Side-chain substitutions in a minibinder against a complex I subunit

The target was NADH dehydrogenase [ubiquinone] 1 beta subcomplex subunit 7, from Pentapetalae.

Target sequence: MEVPGSSKKMIATQEEMVAAKVPLGYRDQCAHLLIPLNKCRQAEFFLPWKCEDERHVYEKCEYELVMERMLAMQKIREEEAKAKQNKLQGNGVPLIPKTANA

Starting binder sequence: GISLDRAYREVKQGINFYINLSKEQGKTAAAEGFREMKKTIKSMYKKGEVKTADELVAAVKEEYAKKAKELGNLPLDNLVVDERAYRAAMAKQ

Predicted complex (target, then binder):
């Protein structure tokens, strides 16, 4: 599943994600990094201080997707506010004459 | 290089996570095996039978291998891991 507005591409194939038992909610542009993290955690008995390199790489990818999603949503909100402003000024009879708004 | 005390707290949290995950996935024998492991590791820690984080990890892995042999399978191999749930569980103190 791609994050709208993200520059990241899907790298893991569907076959790879099914074979690695990647949960549906994790099948995104970072799944190719989750697979080796899960393999390491199983080998290291899920000890939280183990597998730090795999965790850092995966968490960085997750963070970047979240940040890109947040920026995309902010841009949508700004464009909706601009469109609402344009309707008040450009698409109907102004509540205030143009000369009063300068 | 973490301390023995911190390592014990985190191992306990991890075993609790495995117990809950096993129950959620219907792996009742695995859940009971993890509960027994938890008791054994707690006893070793309280009695001073492990002195370093590395010794504790070795004891955990040895007890896991013992329980897997008794159960006839490897409980961790049969679990589907939820990374966000794991991080949330390990962030609790």
């Amino acid at each position: 599943m791609e994050v709208p507005g993200s520059s990241k591409k899907m790298i893991a194939t569907q076959e790879e994600m099914v074979a690695a038992k990647v949960p549906l909610g994790y099948r995104d542009q970072c799944a190719h990094l989750l697979i080796p993290l899960n393999k390491c955690r199983q080998a290291e008995f899920f000890l939280p201080w183990k597998c730090e390199d795999e965790r850092h790489v995966y968490e960085k990818c997750e963070y970047e997707l979240v940040m890109e999603r947040m920026l995309a949503m902010q841009k949508i909100r700004e464009e909706e506010a601009k469109a609402k402003q344009n309707k008040l000024q450009g698409n109907g009879v102004p509540l205030i004459p143009k000369t009063a708004n300068a | 290089g973490i301390s023995l005390d911190r390592a014990y707290r985190e191992v306990k949290q991890g075993i609790n996570f495995y117990i809950n995950l096993s129950k959620e996935q219907g792996k009742t024998a695995a859940a009971e095996g993890f509960r027994e492991m938890k008791k054994t590791i707690k006893s070793m820690y309280k009695k001073g039978e492990v002195k370093t984080a590395d010794e504790l990890v070795a004891a955990v892995k040895e007890e896991y291998a013992k329980k897997a042999k008794e159960l006839g399978n490897l409980p961790l191999d049969n679990l589907v891991v939820d990374e966000r749930a794991y991080r949330a569980a390990m962030a609790k103190q």

All structures and changes in binding were predicted computationally, and none was confirmed by measurement.

The first candidate gave the binder phenylalanine in place of Val57, a helix 3 residue touching the target's Leu47 and Trp49, and tyrosine in place of Leu76, a loop residue against the target's Phe45 and Phe46. Per the model, the pair probably impaired recognition severely, so the starting binder remained the best design so far. No reliable pose emerged, but added bulk or a buried hydroxyl may have disturbed this nonpolar patch.

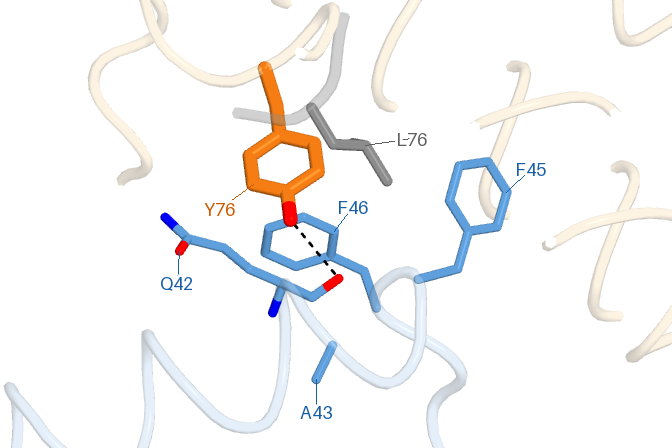
Tyrosine in place of Leu76 near the target's Phe45 and Phe46, with the old side chain gray, the new one orange and target residues blue. Throughout, dashed lines are the polar contacts of just the one model drawn; the text follows the consensus of the predictions, so the two can differ.

Next came glutamate in place of Leu79, a loop residue grazing the target's Gln42, and glutamine in place of Arg87, which formed salt bridges from helix 4 to the target's Glu59 and Glu62. These substitutions were predicted to disfavor binding and were dropped. The pose was uncertain, though neutral glutamine could not have preserved either salt bridge.

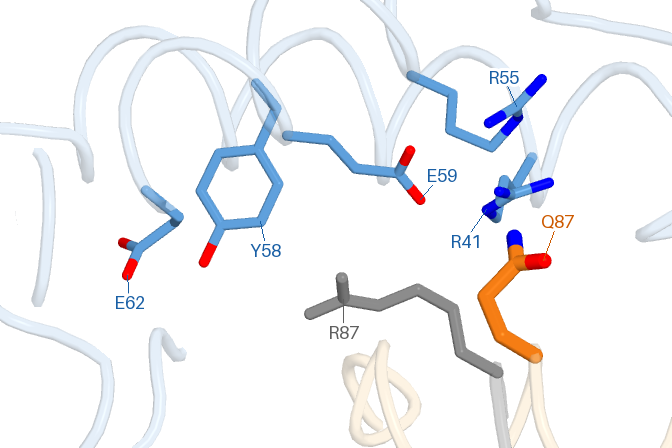
Glutamine in place of Arg87, with the target's Glu59 and Glu62.

Glutamine in place of Arg87 was then paired with glutamine in place of Glu63, which lay in helix 3 without steady target contact. Relative to the best design so far, the computed interaction was weaker, and neither was kept. Again the pose was unresolved, but the shared substitution suggested that the positive charge mattered.

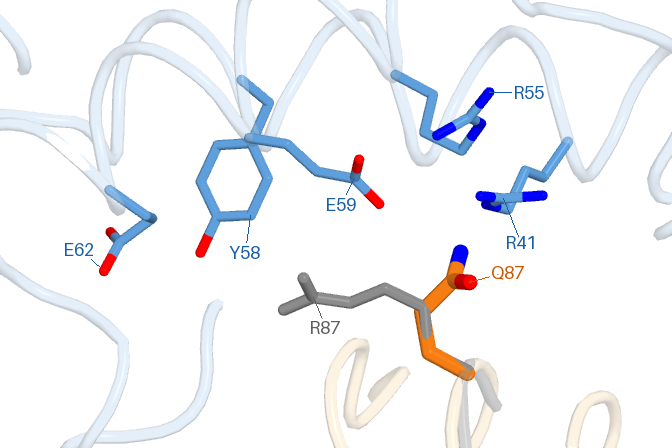
Glutamine in place of Arg87, with the target's Tyr58, Glu59 and Glu62.

Another candidate had glutamine in place of Leu76, beside the target's Phe45 and Phe46, and asparagine in place of Asp82, a loop residue that touched and hydrogen-bonded to the target's Tyr26. Predicted binding was greatly diminished, and the mutant was discarded. No dependable structure resulted; a polar amide may have suited the aromatic patch poorly, or Tyr26 may have preferred a charged partner.

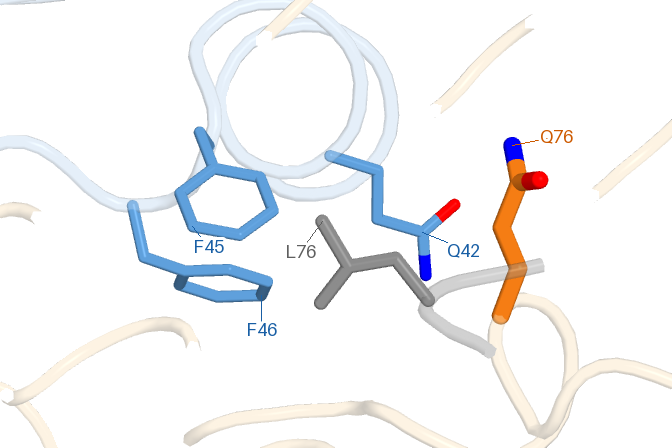
Glutamine in place of Leu76, with the target's Gln42, Phe45 and Phe46.

Helix 1 received leucine in place of Glu10, which rested on the target's Pro48 and Trp49, and phenylalanine in place of Tyr18, which met the target's Phe45 and Phe46. Per the model, these probably enhanced recognition, and the candidate became the best design so far. Leu10 kept both contacts, while Phe18 kept only Phe46. Removing polar groups from a nonpolar surface plausibly lowered the cost of shedding water, though neither substitution was tested alone.

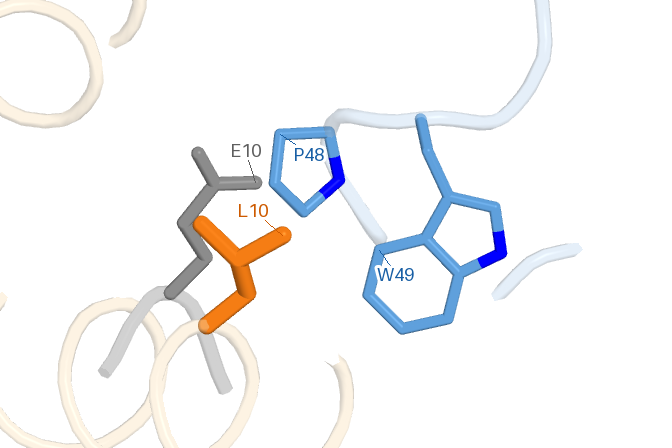
Leucine in place of Glu10, with the target's Pro48 and Trp49.

Helix 4 then took glutamine in place of Tyr86 and leucine in place of Arg87. The tyrosine had leaned on the target's Arg41 and Phe46 and hydrogen-bonded to the Phe46 backbone, while the arginine had bridged the two target glutamates. The pair strongly disfavored binding in the prediction and was dropped. The pose was unreliable, but losing both a ring and a charge was a likely cause.

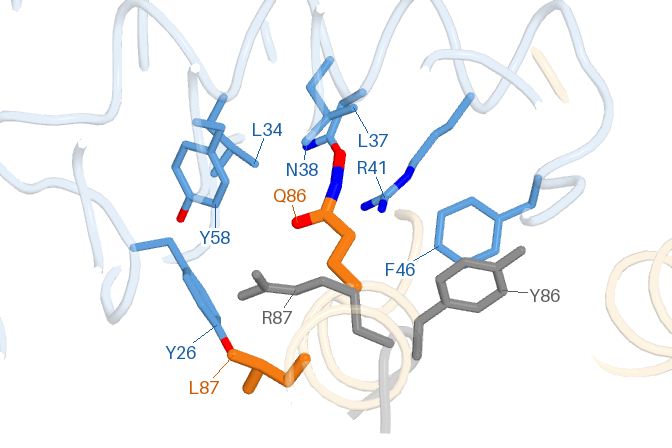
Glutamine in place of Tyr86 and leucine in place of Arg87, with the target's Arg41, Phe46 and Tyr58.

Tryptophan in place of Ile2, a loop residue touching the target's Trp49, came with phenylalanine in place of Arg84. That helix 4 arginine had contacted the target's Tyr26, hydrogen-bonded to it through the backbone and paired with the target's Glu62. Against the best design so far, the modelled interaction was much weaker, so neither stayed. No trustworthy pose explained this, although phenylalanine could not have formed the salt bridge.

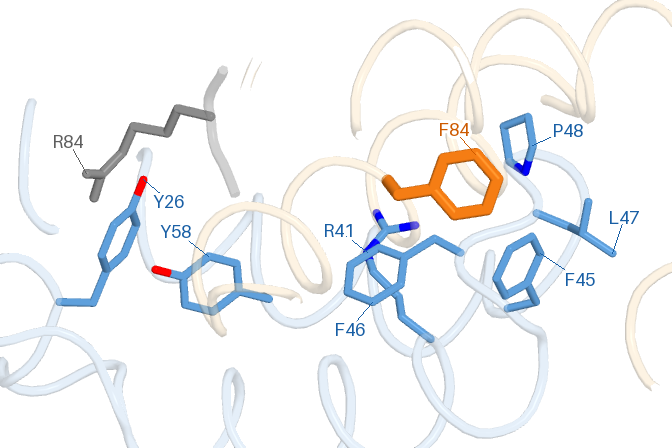
Phenylalanine in place of Arg84, overlaid on the earlier pose, with the target's Tyr26, Arg41 and Tyr58.

The next candidate put tyrosine back in place of Phe18, against the target's Phe46, and asparagine in place of Asp77, a loop residue skimming the target's Gln42. Computed binding was diminished, and the mutant was set aside. Tyr18 still touched Phe46, and Asn77 made a backbone hydrogen bond to the target's Lys21, so the contacts did not explain the decline.

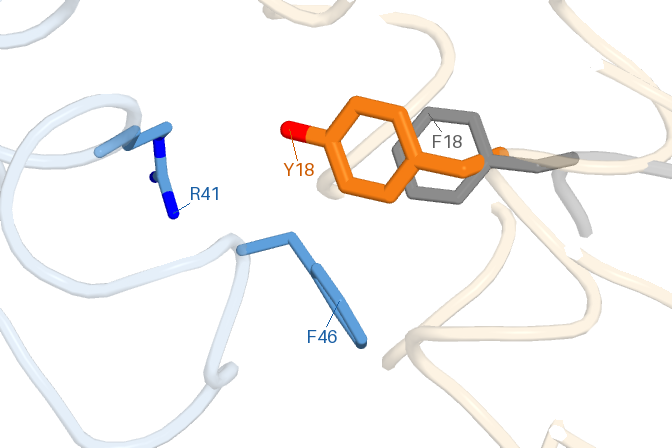
Tyrosine in place of Phe18, with the target's Arg41 and Phe46.

Alanine in place of Val80, a loop residue on the target's Pro23, accompanied phenylalanine in place of Arg87, the partner of the target's Glu59 and Glu62. Per the model, recognition was probably impaired, and both were dropped. Ala80 lost its contact, and Phe87 lay against the target's Arg41, Phe46 and Pro48. The binder's Phe18 gained the target's Phe45, but its Asp82 and Glu83 lost hydrogen bonds to the target's Tyr26. New packing apparently did not repay the lost interactions.

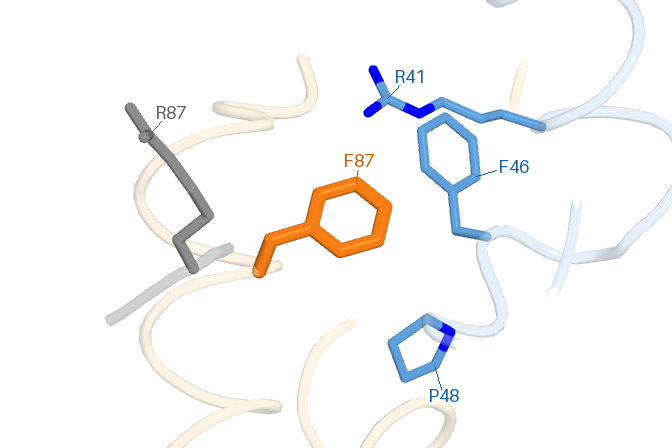
Phenylalanine in place of Arg87, with the old binder overlaid on the new pose and the target's Arg41, Phe46 and Pro48.

Glutamine in place of Val57, by the target's Leu47 and Trp49, was combined with aspartate in place of Glu83. From helix 4, that glutamate had touched the target's Tyr26, Leu34 and Leu37, with a backbone hydrogen bond to Tyr26 and a salt bridge to Arg41. The substitutions were predicted to disfavor binding heavily and were not kept. Gln57 hydrogen-bonded to the target's Glu44 and Lys50 but left Trp49. Asp83 retained the salt bridge, lost Leu37 and sat near the target's Glu62. Poorer nonpolar packing and charge repulsion may both have contributed.

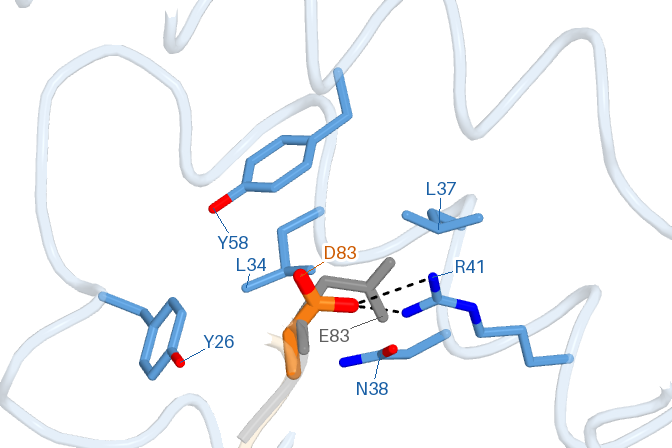
Aspartate in place of Glu83, with the target's Tyr26, Leu34, Leu37 and Arg41.

Asparagine in place of Asp82 and phenylalanine in place of Arg84 next altered two partners of the target's Tyr26, the arginine also being paired with Glu62. Compared with the best design so far, the predicted interaction was far weaker, and the candidate was dropped. Its pose was undetermined, but the result fitted a need for charged groups here.

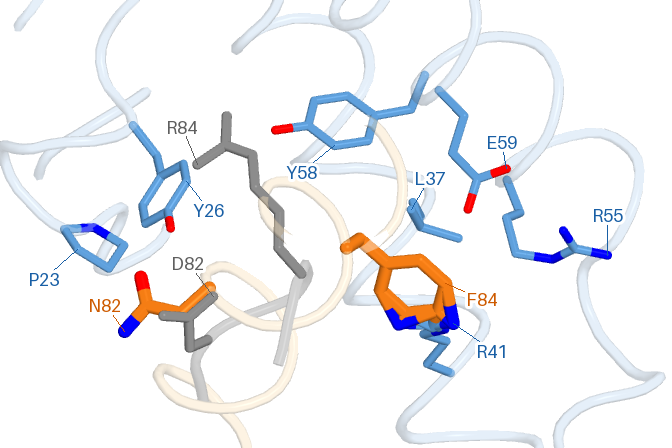
Asparagine in place of Asp82 and phenylalanine in place of Arg84, with the target's Pro23, Tyr26 and Arg41.

Glutamate in place of Asp82, at the target's Tyr26, was tried with serine in place of Tyr86, at the target's Arg41 and Phe46. Modelled binding fell sharply, and the mutant was discarded. Without a credible pose, the cause stayed open: glutamate kept the charge but may have been too long, and serine lacked tyrosine's reach and surface.

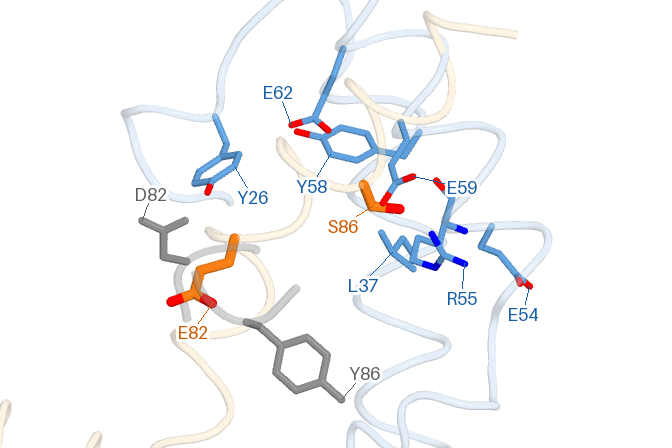
Glutamate in place of Asp82 and serine in place of Tyr86, overlaid on the earlier pose, with the target's Tyr26, Leu37 and Tyr58.

Methionine in place of Lys61, in helix 3, and glutamine in place of Glu83 changed the residues salt-bridged to the target's Glu44 and Arg41, respectively. Per the model, they probably impaired recognition greatly, and neither was retained. No firm pose emerged, but both side chains had kept roughly their size, suggesting that the lost charges mattered.

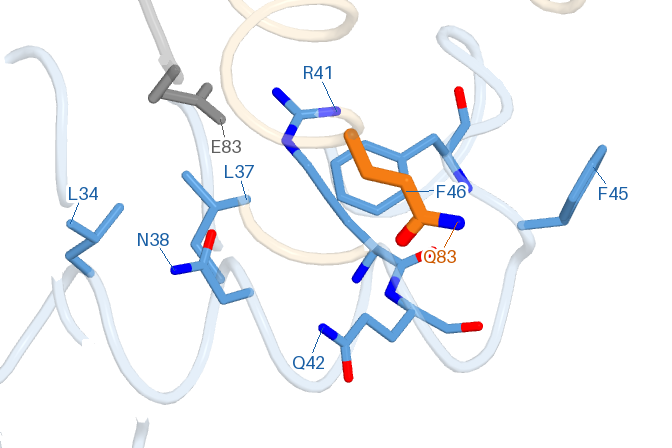
Glutamine in place of Glu83, overlaid on the earlier pose, with the target's Leu34, Leu37 and Arg41.

Alanine in place of Leu21, a helix 1 residue without steady target contact, joined arginine in place of Glu83, the partner of the target's Arg41. The pair strongly disfavored computed binding and was dropped. Ala21 stayed clear of the target, while Arg83 brought positive charge close to Arg41. The binder gained packing on the target's Phe45, Leu47 and Lys50, but its Asp82 and Arg84 lost hydrogen bonds to the target's Tyr26. Repulsion plausibly dislodged this part of the binder.

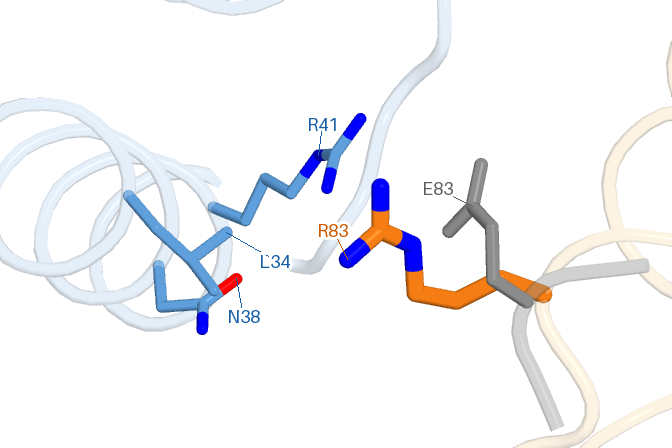
Arginine in place of Glu83, with the old binder overlaid on the new pose and the target's Leu34, Asn38 and Arg41.

Threonine in place of Asp77, which brushed the target's Gln42, came with glutamate in place of Asp82, at the target's Tyr26. Relative to the best design so far, the expected interaction was much weaker, so both were dropped. The pose was unsettled, but the result again hinted that charge alone was insufficient at binder position 82.

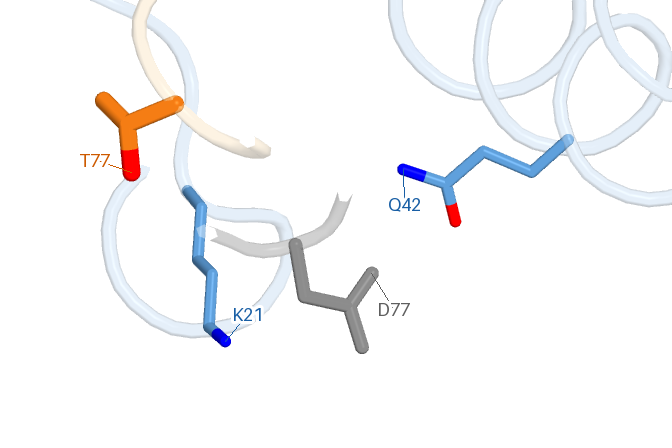
Threonine in place of Asp77, overlaid on the earlier pose, with the target's Lys21 and Gln42.

Valine in place of Gly14, a helix 1 position without steady target contact, was paired with phenylalanine in place of Leu76, against the target's Phe45 and Phe46. Predicted binding was greatly enhanced, and the mutant became the best design so far. Val14 reached the target's Phe45, Phe46 and Leu47, while Phe76 kept both rings and added Gln42. The binder's Val57 also gained the target's Lys50, and its Arg84 another hydrogen bond to Tyr26. Filling space with nonpolar side chains probably helped, though the credit could not be divided. The earlier tyrosine at position 76 had differed by a hydroxyl, but had also come with another substitution.

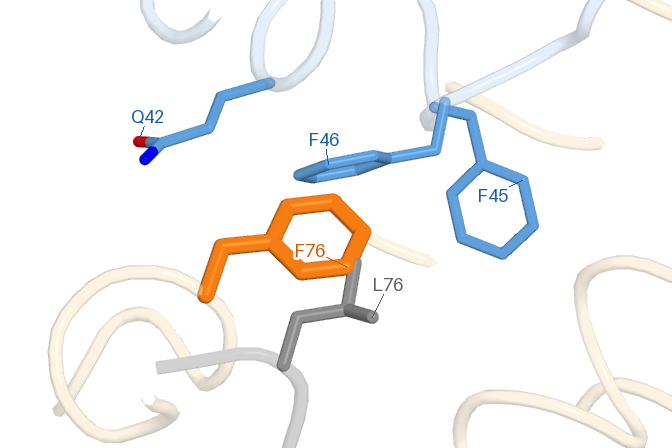
Phenylalanine in place of Leu76, with the target's Gln42, Phe45 and Phe46.

Methionine in place of Phe18 and phenylalanine in place of the loop residue Val81 changed two neighbors of the target's Phe46. Per the model, recognition probably remained about the same, and neither was carried forward. Both still touched Phe46, and Phe81 added the target's Gln42, but the binder's Arg84 lost its extra hydrogen bond to Tyr26. These positions seemed to tolerate nonpolar exchanges.

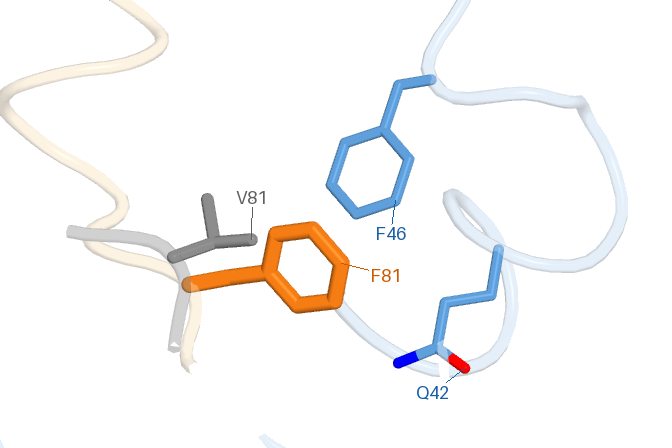
Phenylalanine in place of Val81, with the target's Gln42 and Phe46.

The best design overall carried leucine in place of Glu10, valine in place of Gly14, phenylalanine in place of Tyr18 and phenylalanine in place of Leu76. It was predicted to bind far better than the starting binder, with a confidently modelled interface.

Final binder sequence: GISLDRAYRLVKQVINFFINLSKEQGKTAAAEGFREMKKTIKSMYKKGEVKTADELVAAVKEEYAKKAKELGNLPFDNLVVDERAYRAAMAKQ

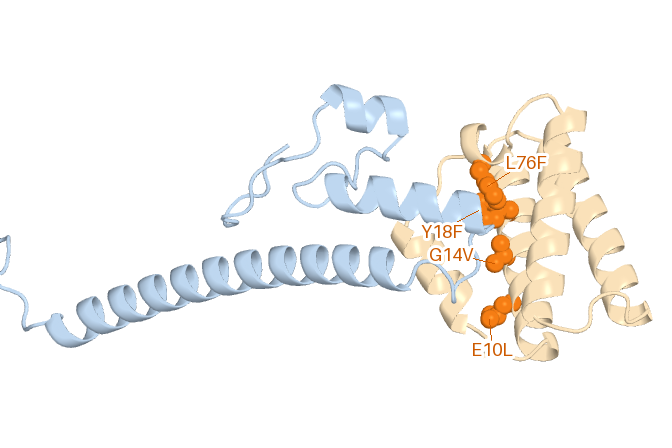
The final complex, with the target pale blue, the binder pale orange and the substituted side chains as orange spheres.

The predictions favored nonpolar cover for the target loop from Phe45 to Trp49: leucine at binder position 10, valine at 14 and 57, phenylalanine at 76, and hydrophobic side chains at 18 and 81. They also favored keeping the binder's polar anchors: Lys61 for the target's Glu44, Asp82 for Tyr26, Glu83 for Arg41, Arg84 for Tyr26 and Glu62, Tyr86 for Arg41 and Phe46, and Arg87 for Glu59 and Glu62. Because substitutions came in pairs, each preference remained an inference. On that evidence, the changes to avoid were polar groups against the hydrophobic loop, loss of the Tyr86 ring, neutralized or reversed charges at the anchors, and even swaps between aspartate and glutamate at binder positions 82 and 83.